Side-chain preferences of a nanobody against an Asp23/Gls24 family protein

The target is an Asp23/Gls24 family envelope stress response protein from Mycoplasmatota.

Target sequence: MNWINVSYNSNQTYIVQESALLNAIELVISSAKNVIKSSVPKLEIDPDHSNLNILIEIKLKNITKEHDPYSIVKDLTFDIEESVRALIDKKPKNVQVILLDIY

Starting nanobody, numbered sequentially along the chain: QVQLVESGGALVQPGGSLRLSCAASGFTRGPSEIRWYRQAPGKEREWVAGINFRIDTISYEDSVEGRFTISRDDARNTVYLQMNSLKPEDTAVYYCAARVKIRPAVSVDYWGQGTQVTVSS

Predicted structure:
């Protein structure tokens, strides 16, 4: 089981387990109206347990000019970053989005 | 109390111009998006244009692109819709809607009361 160490005072830490990060990210993806999750998000936690890279695979649906792919993906990325920041007090190193299909 | 107030709707001849305003007040945080919709009598409400402040994008429905322009005045918390080369088919009640992120992946939408635009020869 992997984890992130989070410093929150000069001499205090707490631990965020990978499963908590995964659950937060999956909630963001499942809450997005135009997005279909295509696989479990892949989290690559740094060897020093300080941060992570995130890879997600998605499909998009109900694309219109109002709900265009570029805007959907960028909004999703912002929401994922903020969800992770709420847990580890910093944004992830990278959020990589693989767009598999558009309906 | 959160409020959106549209203004600027009027009667105008074909080929004319109008500028609509969407004034926002009472927001603790600014909205992430402002979108313009319109509804003609007997028709469903349709999206016209939108501005997403988080990603700095502006988009337009095909029938208005090139004629309508969104702009903003951050000091007044107001978004404008400049409507040029107006046509009779642009006749509708125009609404602005604001989307506010209250936490990641959770948004609340607020709507104005609408302003009437009539394009008549």
């Amino acid at each position: 089981m992997n984890w992130i160490n989070v410093s929150y005072n000069s001499n205090q830490t707490y631990i965020v387990q990978e499963s908590a990060l995964l659950n937060a990210i999956e909630l963001v993806i499942s809450s997005a109206k135009n997005v279909i999750k295509s696989s479990v998000p892949k989290l690559e936690i740094d060897p020093d347990h300080s941060n992570l890279n995130i890879l997600i695979e998605i499909k998009l649906k109900n694309i219109t000019k109002e709900h265009d792919p570029y805007s959907i993906v960028k909004d999703l990325t912002f929401d994922i970053e903020e969800s992770v920041r709420a847990l580890i007090d910093k944004k992830p190193k990278n959020v990589q989005v693989i767009l598999l299909d558009i309906y | 109390q959160v409020q959106l107030v549209e203004s600027g709707g009027a009667l105008v001849q074909p080929g004319g111009s109008l500028r609509l305003s969407c004034a926002a007040s009472g927001f603790t945080r600014g909205p992430s998006e402002i979108r313009w919709y319109r509804q003609a009598p007997g028709k469903e409400r349709e999206w016209v244009a939108g501005i997403n402040f988080r990603i700095d994008t502006i988009s337009y429905e095909d029938s208005v692109e090139g004629r309508f322009t969104i702009s903003r005045d951050d000091a007044r918390n107001t978004v404008y819709l400049q409507m040029n080369s107006l046509k009779p088919e642009d006749t509708a009640v125009y609404y602005c809607a604001a989307r506010v992120k209250i936490r990641p992946a959770v948004s609340v939408d607020y709507w104005g009361q609408g302003t009437q635009v009539t394009v008549s020869s």

All structures and binding effects described here are computed predictions, not measurements.

The first round makes the binder edit R54L, and the predicted effect is strongly negative. In CDR2, R54 forms salt bridges with target D75 and D79, hydrogen bonds to the D75 backbone and rests against F78. The leucine variant cannot be placed reliably, plausibly because a hydrocarbon side chain supplies none of those polar interactions. The starting sequence remains the working design.

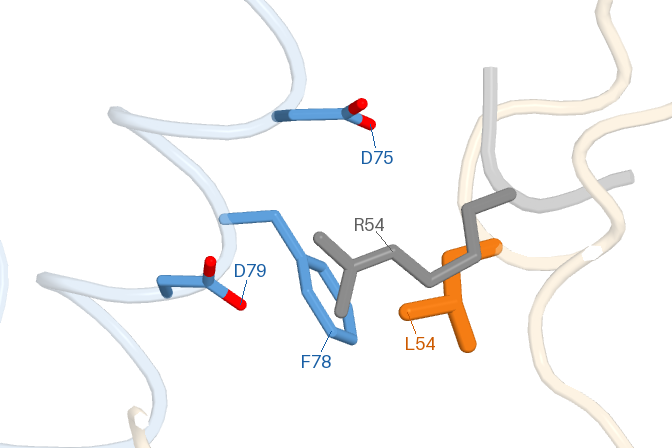
R54L beside target D75, F78 and D79, with the old side chain gray, the new one orange and target residues blue. In every panel, a dashed line is a polar contact in that particular model; the text goes by what most predictions agree on, which may be fewer bonds.

Round 2, R35K+I55R+P104Q, also has a large negative predicted effect. Beforehand, binder R35 pairs with target E66, I55 lies against target S71, K74 and F78, and P104 meets target E82 and S83. The variant has no dependable binding geometry, and no single edit can be blamed.

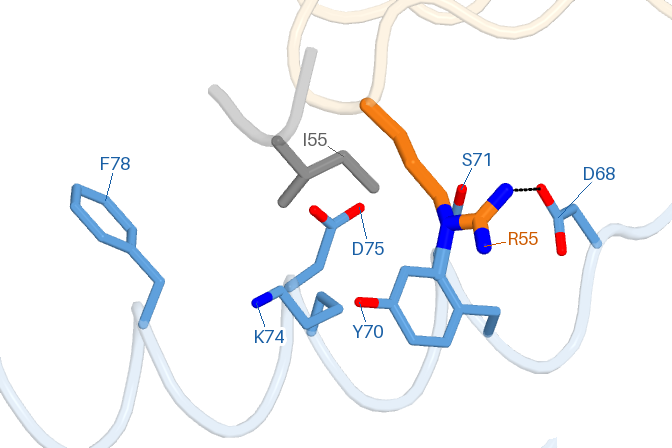
I55R with target D68, Y70, S71, K74, D75 and F78.

For A105L in round 3, the predicted effect is strongly negative. This CDR3 alanine sits against target V28, and with leucine the modelled complex becomes uncertain. The site may have room for only a small side chain.

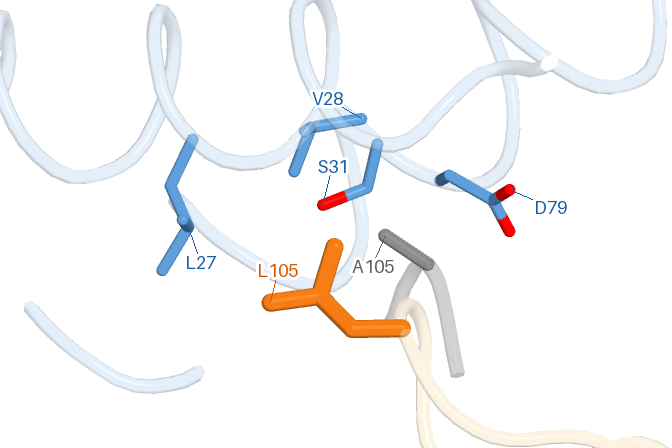
A105L with target L27, V28, S31 and D79.

Round 4 tries R54S, with a negative predicted effect. Serine still touches target F78 but gives up the bonds to D75 and D79, and binder N52 also loses its hydrogen bond to D75. Since both leucine and serine fall short, arginine's charge and reach probably matter at this acidic helix.

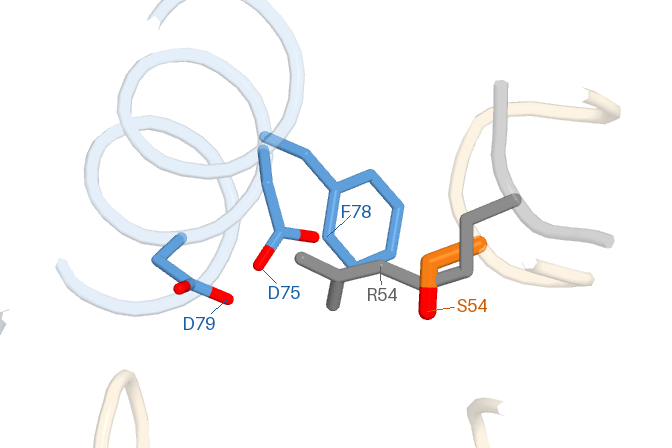
R54S with target D75, F78 and D79.

The predicted effect of N52G, in round 5, is negative and large. Glycine removes the CDR2 side chain that hydrogen bonds to target D75, and no trustworthy pose emerges. The missing bond or a more flexible loop could be responsible.

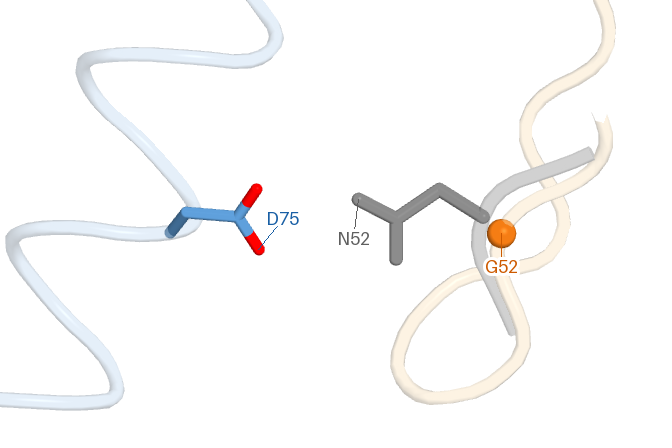
N52G laid onto the earlier design's pose, near target D75.

In round 6, R35S is predicted to be neutral and is not kept. The salt bridge from this CDR1 position to target E66 disappears, and serine makes no lasting contact in its place. The bridge seems dispensable, perhaps because binder Y37 and W47 still engage E66.

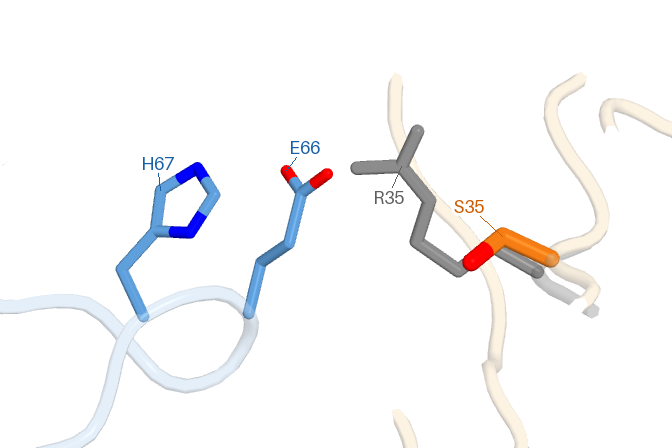
R35S with target E66 and H67.

Round 7 introduces N52H, and the predicted effect is positive. Histidine preserves the hydrogen bond to target D75. That aspartate also gains contact with binder I55 and a salt bridge with binder K101, and no longer lies near the like charge of binder E33. The benefit may therefore come from a better arrangement around D75. H52 enters the working design.

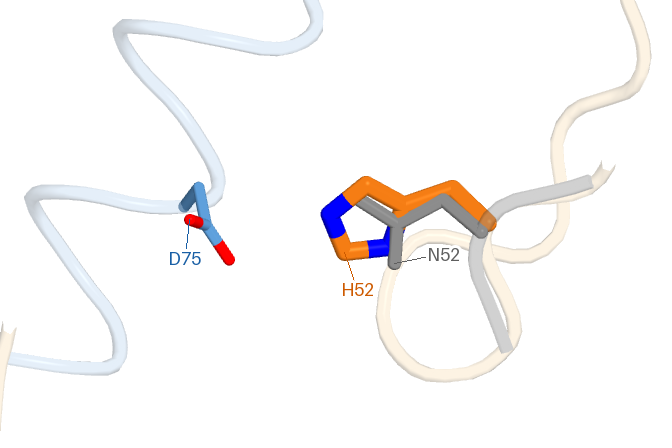
N52H with target D75.

T57R follows in round 8, with a positive predicted effect. In CDR2, threonine only leans on target Y70. Arginine retains that contact while adding a salt bridge to D68 and a hydrogen bond to S71, apparently because it is long enough to lie along the ring and still reach polar partners. R57 is carried forward.

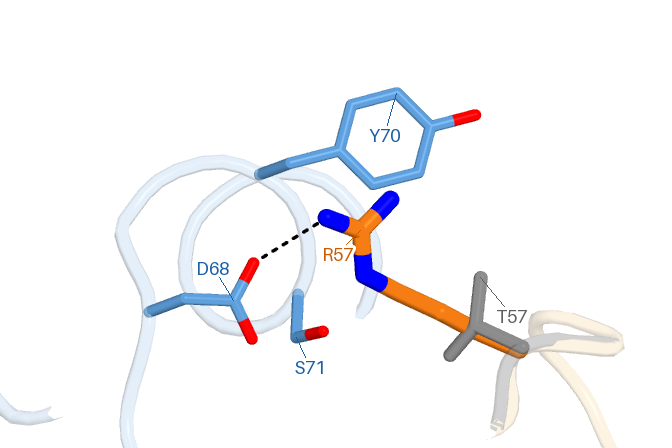
T57R with target D68, Y70 and S71.

Round 9 tests P104Y, whose predicted effect is negative. The CDR3 proline rests on target D79, E82 and S83, whereas tyrosine trades D79 for A86. The backbone of binder A105 also loses its hydrogen bond to D79, suggesting that proline holds the loop in a useful shape.

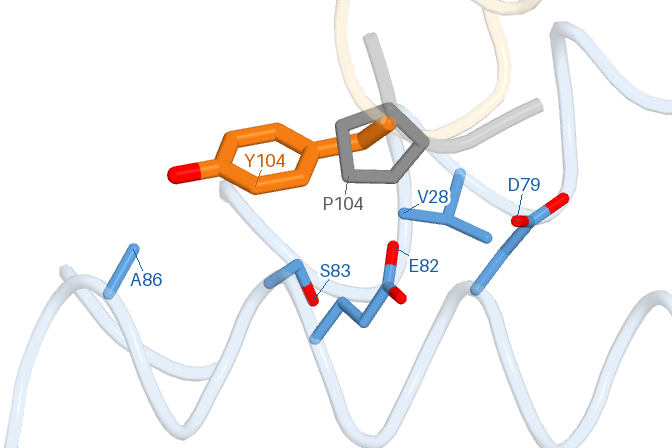
P104Y with target V28, D79, E82, S83 and A86.

With S59W in round 10, the prediction is essentially unchanged. The CDR2 serine only grazes target K65, while tryptophan hydrogen bonds to the E66 backbone and covers E66 and D68. Losses elsewhere may offset this, including hydrogen bonds from binder R54 and R57 and the salt bridge from binder E65 to target K65. The working design keeps serine.

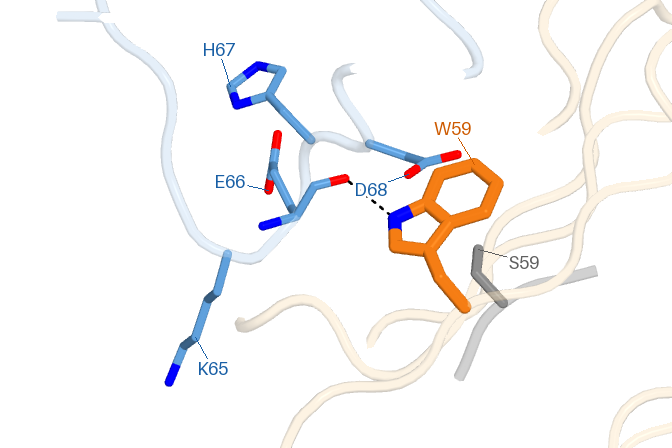
S59W with target K65, E66, H67 and D68.

Round 11, I55V, is likewise neutral in predicted effect and is not adopted. Valine stays against target S71 and K74, leaves F78 and picks up Y70 and D75. Either branched hydrophobic residue appears to suit this face of the helix.

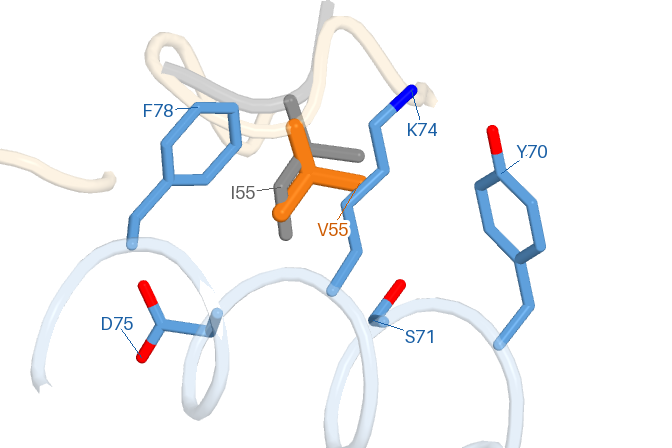
I55V with target Y70, S71, K74, D75 and F78.

Round 12 combines I55T+K101S+P104L, for a negative predicted effect. T55 hydrogen bonds to target S71 but leaves F78. In CDR3, S101 replaces lysine's salt bridges to target D75 and D79 with a hydrogen bond to D79, and L104 abandons proline's contacts, merely brushing target L27. Binder R54 also loses its bridge to D79. Poorer charge pairing is a plausible cause, although the edits cannot be separated.

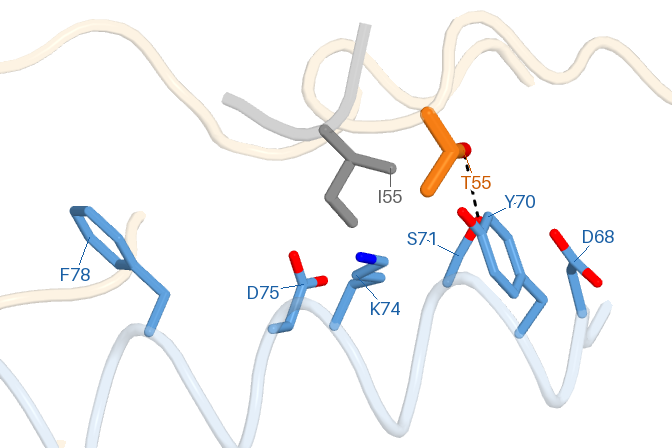
I55T with target D68, Y70, S71, K74, D75 and F78.

The predicted effect of S59R in round 13 is neutral, so it is set aside. Unlike serine, arginine hydrogen bonds to the backbone of target K65, E66 and H67 and contacts D68. Meanwhile, target K65 exchanges binder D62 and E65 for E61 as its partner, and binder R57 loses its bond to target S71. The gains and losses may cancel.

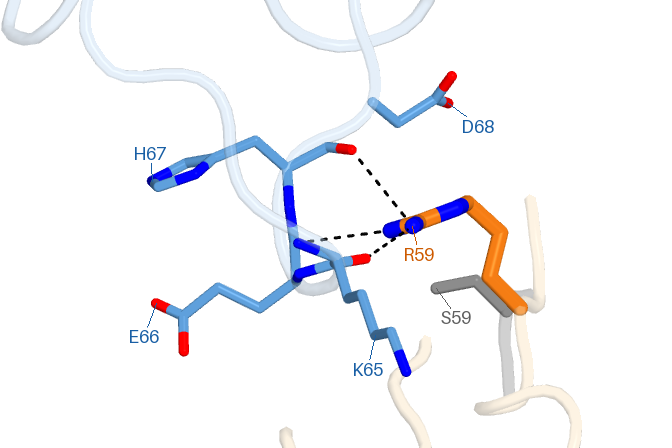
S59R with target K65, E66, H67 and D68.

Round 14 makes R57L, and the predicted effect is negative. Leucine only skims target D68, Y70 and S71, all of which arginine engages. Together with the earlier comparison against threonine, this suggests that the position benefits from a long, positively charged side chain.

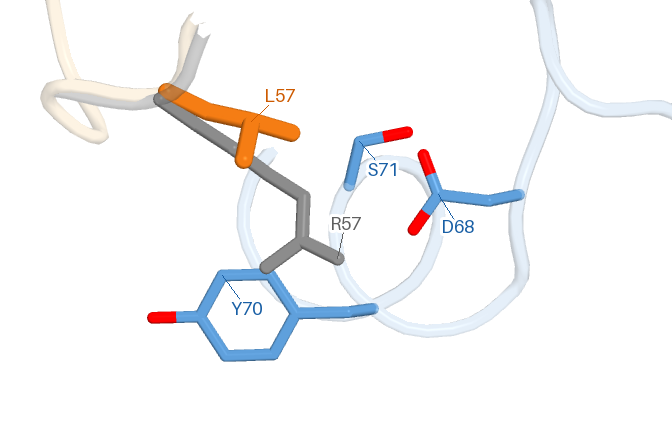
R57L with target D68, Y70 and S71.

In round 15, S59E+K101H+P104Y has a strongly negative predicted effect, and the binder's placement becomes uncertain. Tyrosine at 104 is already unfavorable alone. In addition, a largely uncharged histidine would weaken the pairing with target D75 and D79, and glutamate could repel target E66 and D68, but their separate contributions are unknown.

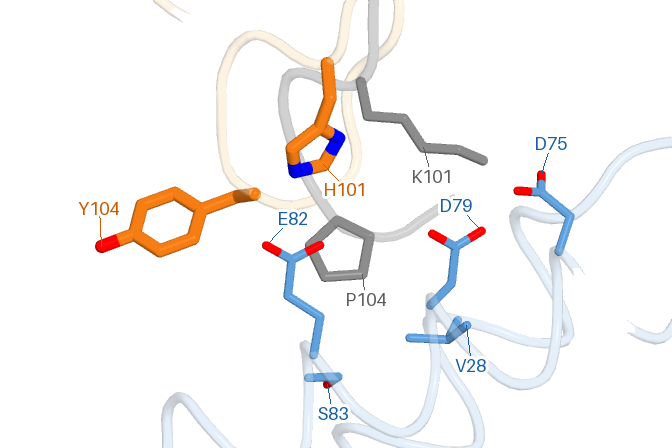
P104Y and K101H laid onto the earlier design's pose, with target V28, D75, D79, E82 and S83.

Round 16 combines I34T+I55V+S59W, for a positive predicted effect. V55 keeps isoleucine's contacts with target S71, K74 and F78 and adds Y70 and D75. W59 again bonds to the backbone of target E66 and lies over E66 and D68. Position 34, in CDR1, has no persistent target contact before or after. Because I55V and S59W are each neutral alone, the gain may reflect their cooperation or an indirect effect of T34. All three edits join the working design.

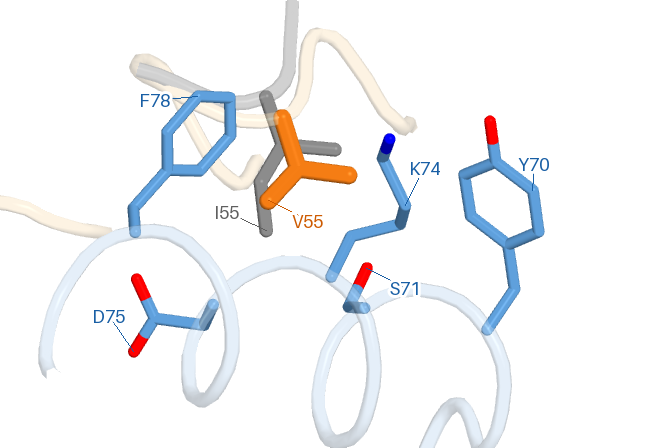
I55V with target Y70, S71, K74, D75 and F78.

For R103F in round 17, the predicted effect is negative. Neither side chain at this CDR3 position steadily engages the target, so direct contacts do not explain the result. Binder A105 shifts from target S31 and A32 toward L27, which may indicate that the loop settles differently.

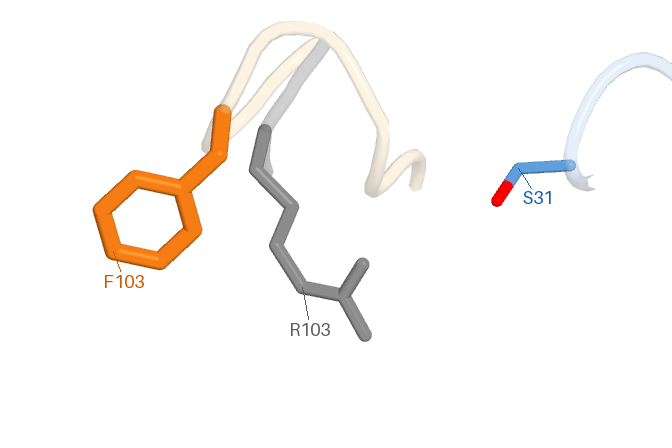
R103F with target S31.

Round 18 makes the reversion W59S, with a negative predicted effect. Serine gives up tryptophan's hold on target E66 and D68 and scarcely reaches K65, while binder V55 loses target F78. Tryptophan therefore contributes when T34 and V55 are present, despite being neutral in round 10, and it is retained.

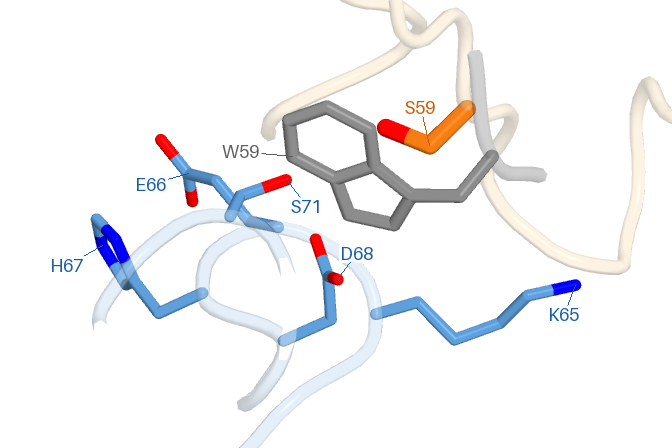
W59S with target K65, E66, H67, D68 and S71.

The best design overall is that of round 16, which carries I34T+N52H+I55V+T57R+S59W. Relative to the start, the predicted effect is strongly positive, and the interface is modelled with confidence.

Final sequence: QVQLVESGGALVQPGGSLRLSCAASGFTRGPSETRWYRQAPGKEREWVAGIHFRVDRIWYEDSVEGRFTISRDDARNTVYLQMNSLKPEDTAVYYCAARVKIRPAVSVDYWGQGTQVTVSS

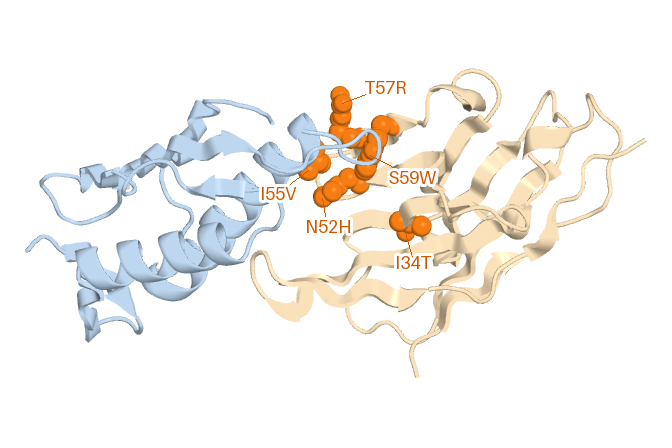
The final complex, with the target pale blue, the binder pale orange and side chains that differ from the start as orange spheres.

Against this target, the predictions favor a binder that meets an acidic surface with long, positively charged side chains. Binder R54 pairs with target D75, D79 and E82, binder K101 with D75 and D79, and binder R57 with D68. Single edits support both arginines, whereas K101 is changed only alongside other residues. Around these charges, the favored binder has histidine at 52 to hydrogen bond with target D75, a branched hydrophobic residue at 55 against the helix, and tryptophan at 59 on the loop around target E66, in company with T34 and V55.

In CDR3, the predictions favor keeping proline at 104, a small residue at 105 and arginine at 103, even though the last makes no steady contact. They disfavor uncharged replacements at 54 or 57, glycine at 52, and added bulk at 104 or 105. The salt bridge from binder R35 appears optional, and new contacts are not expected to help simply because they form, since they can displace others nearby.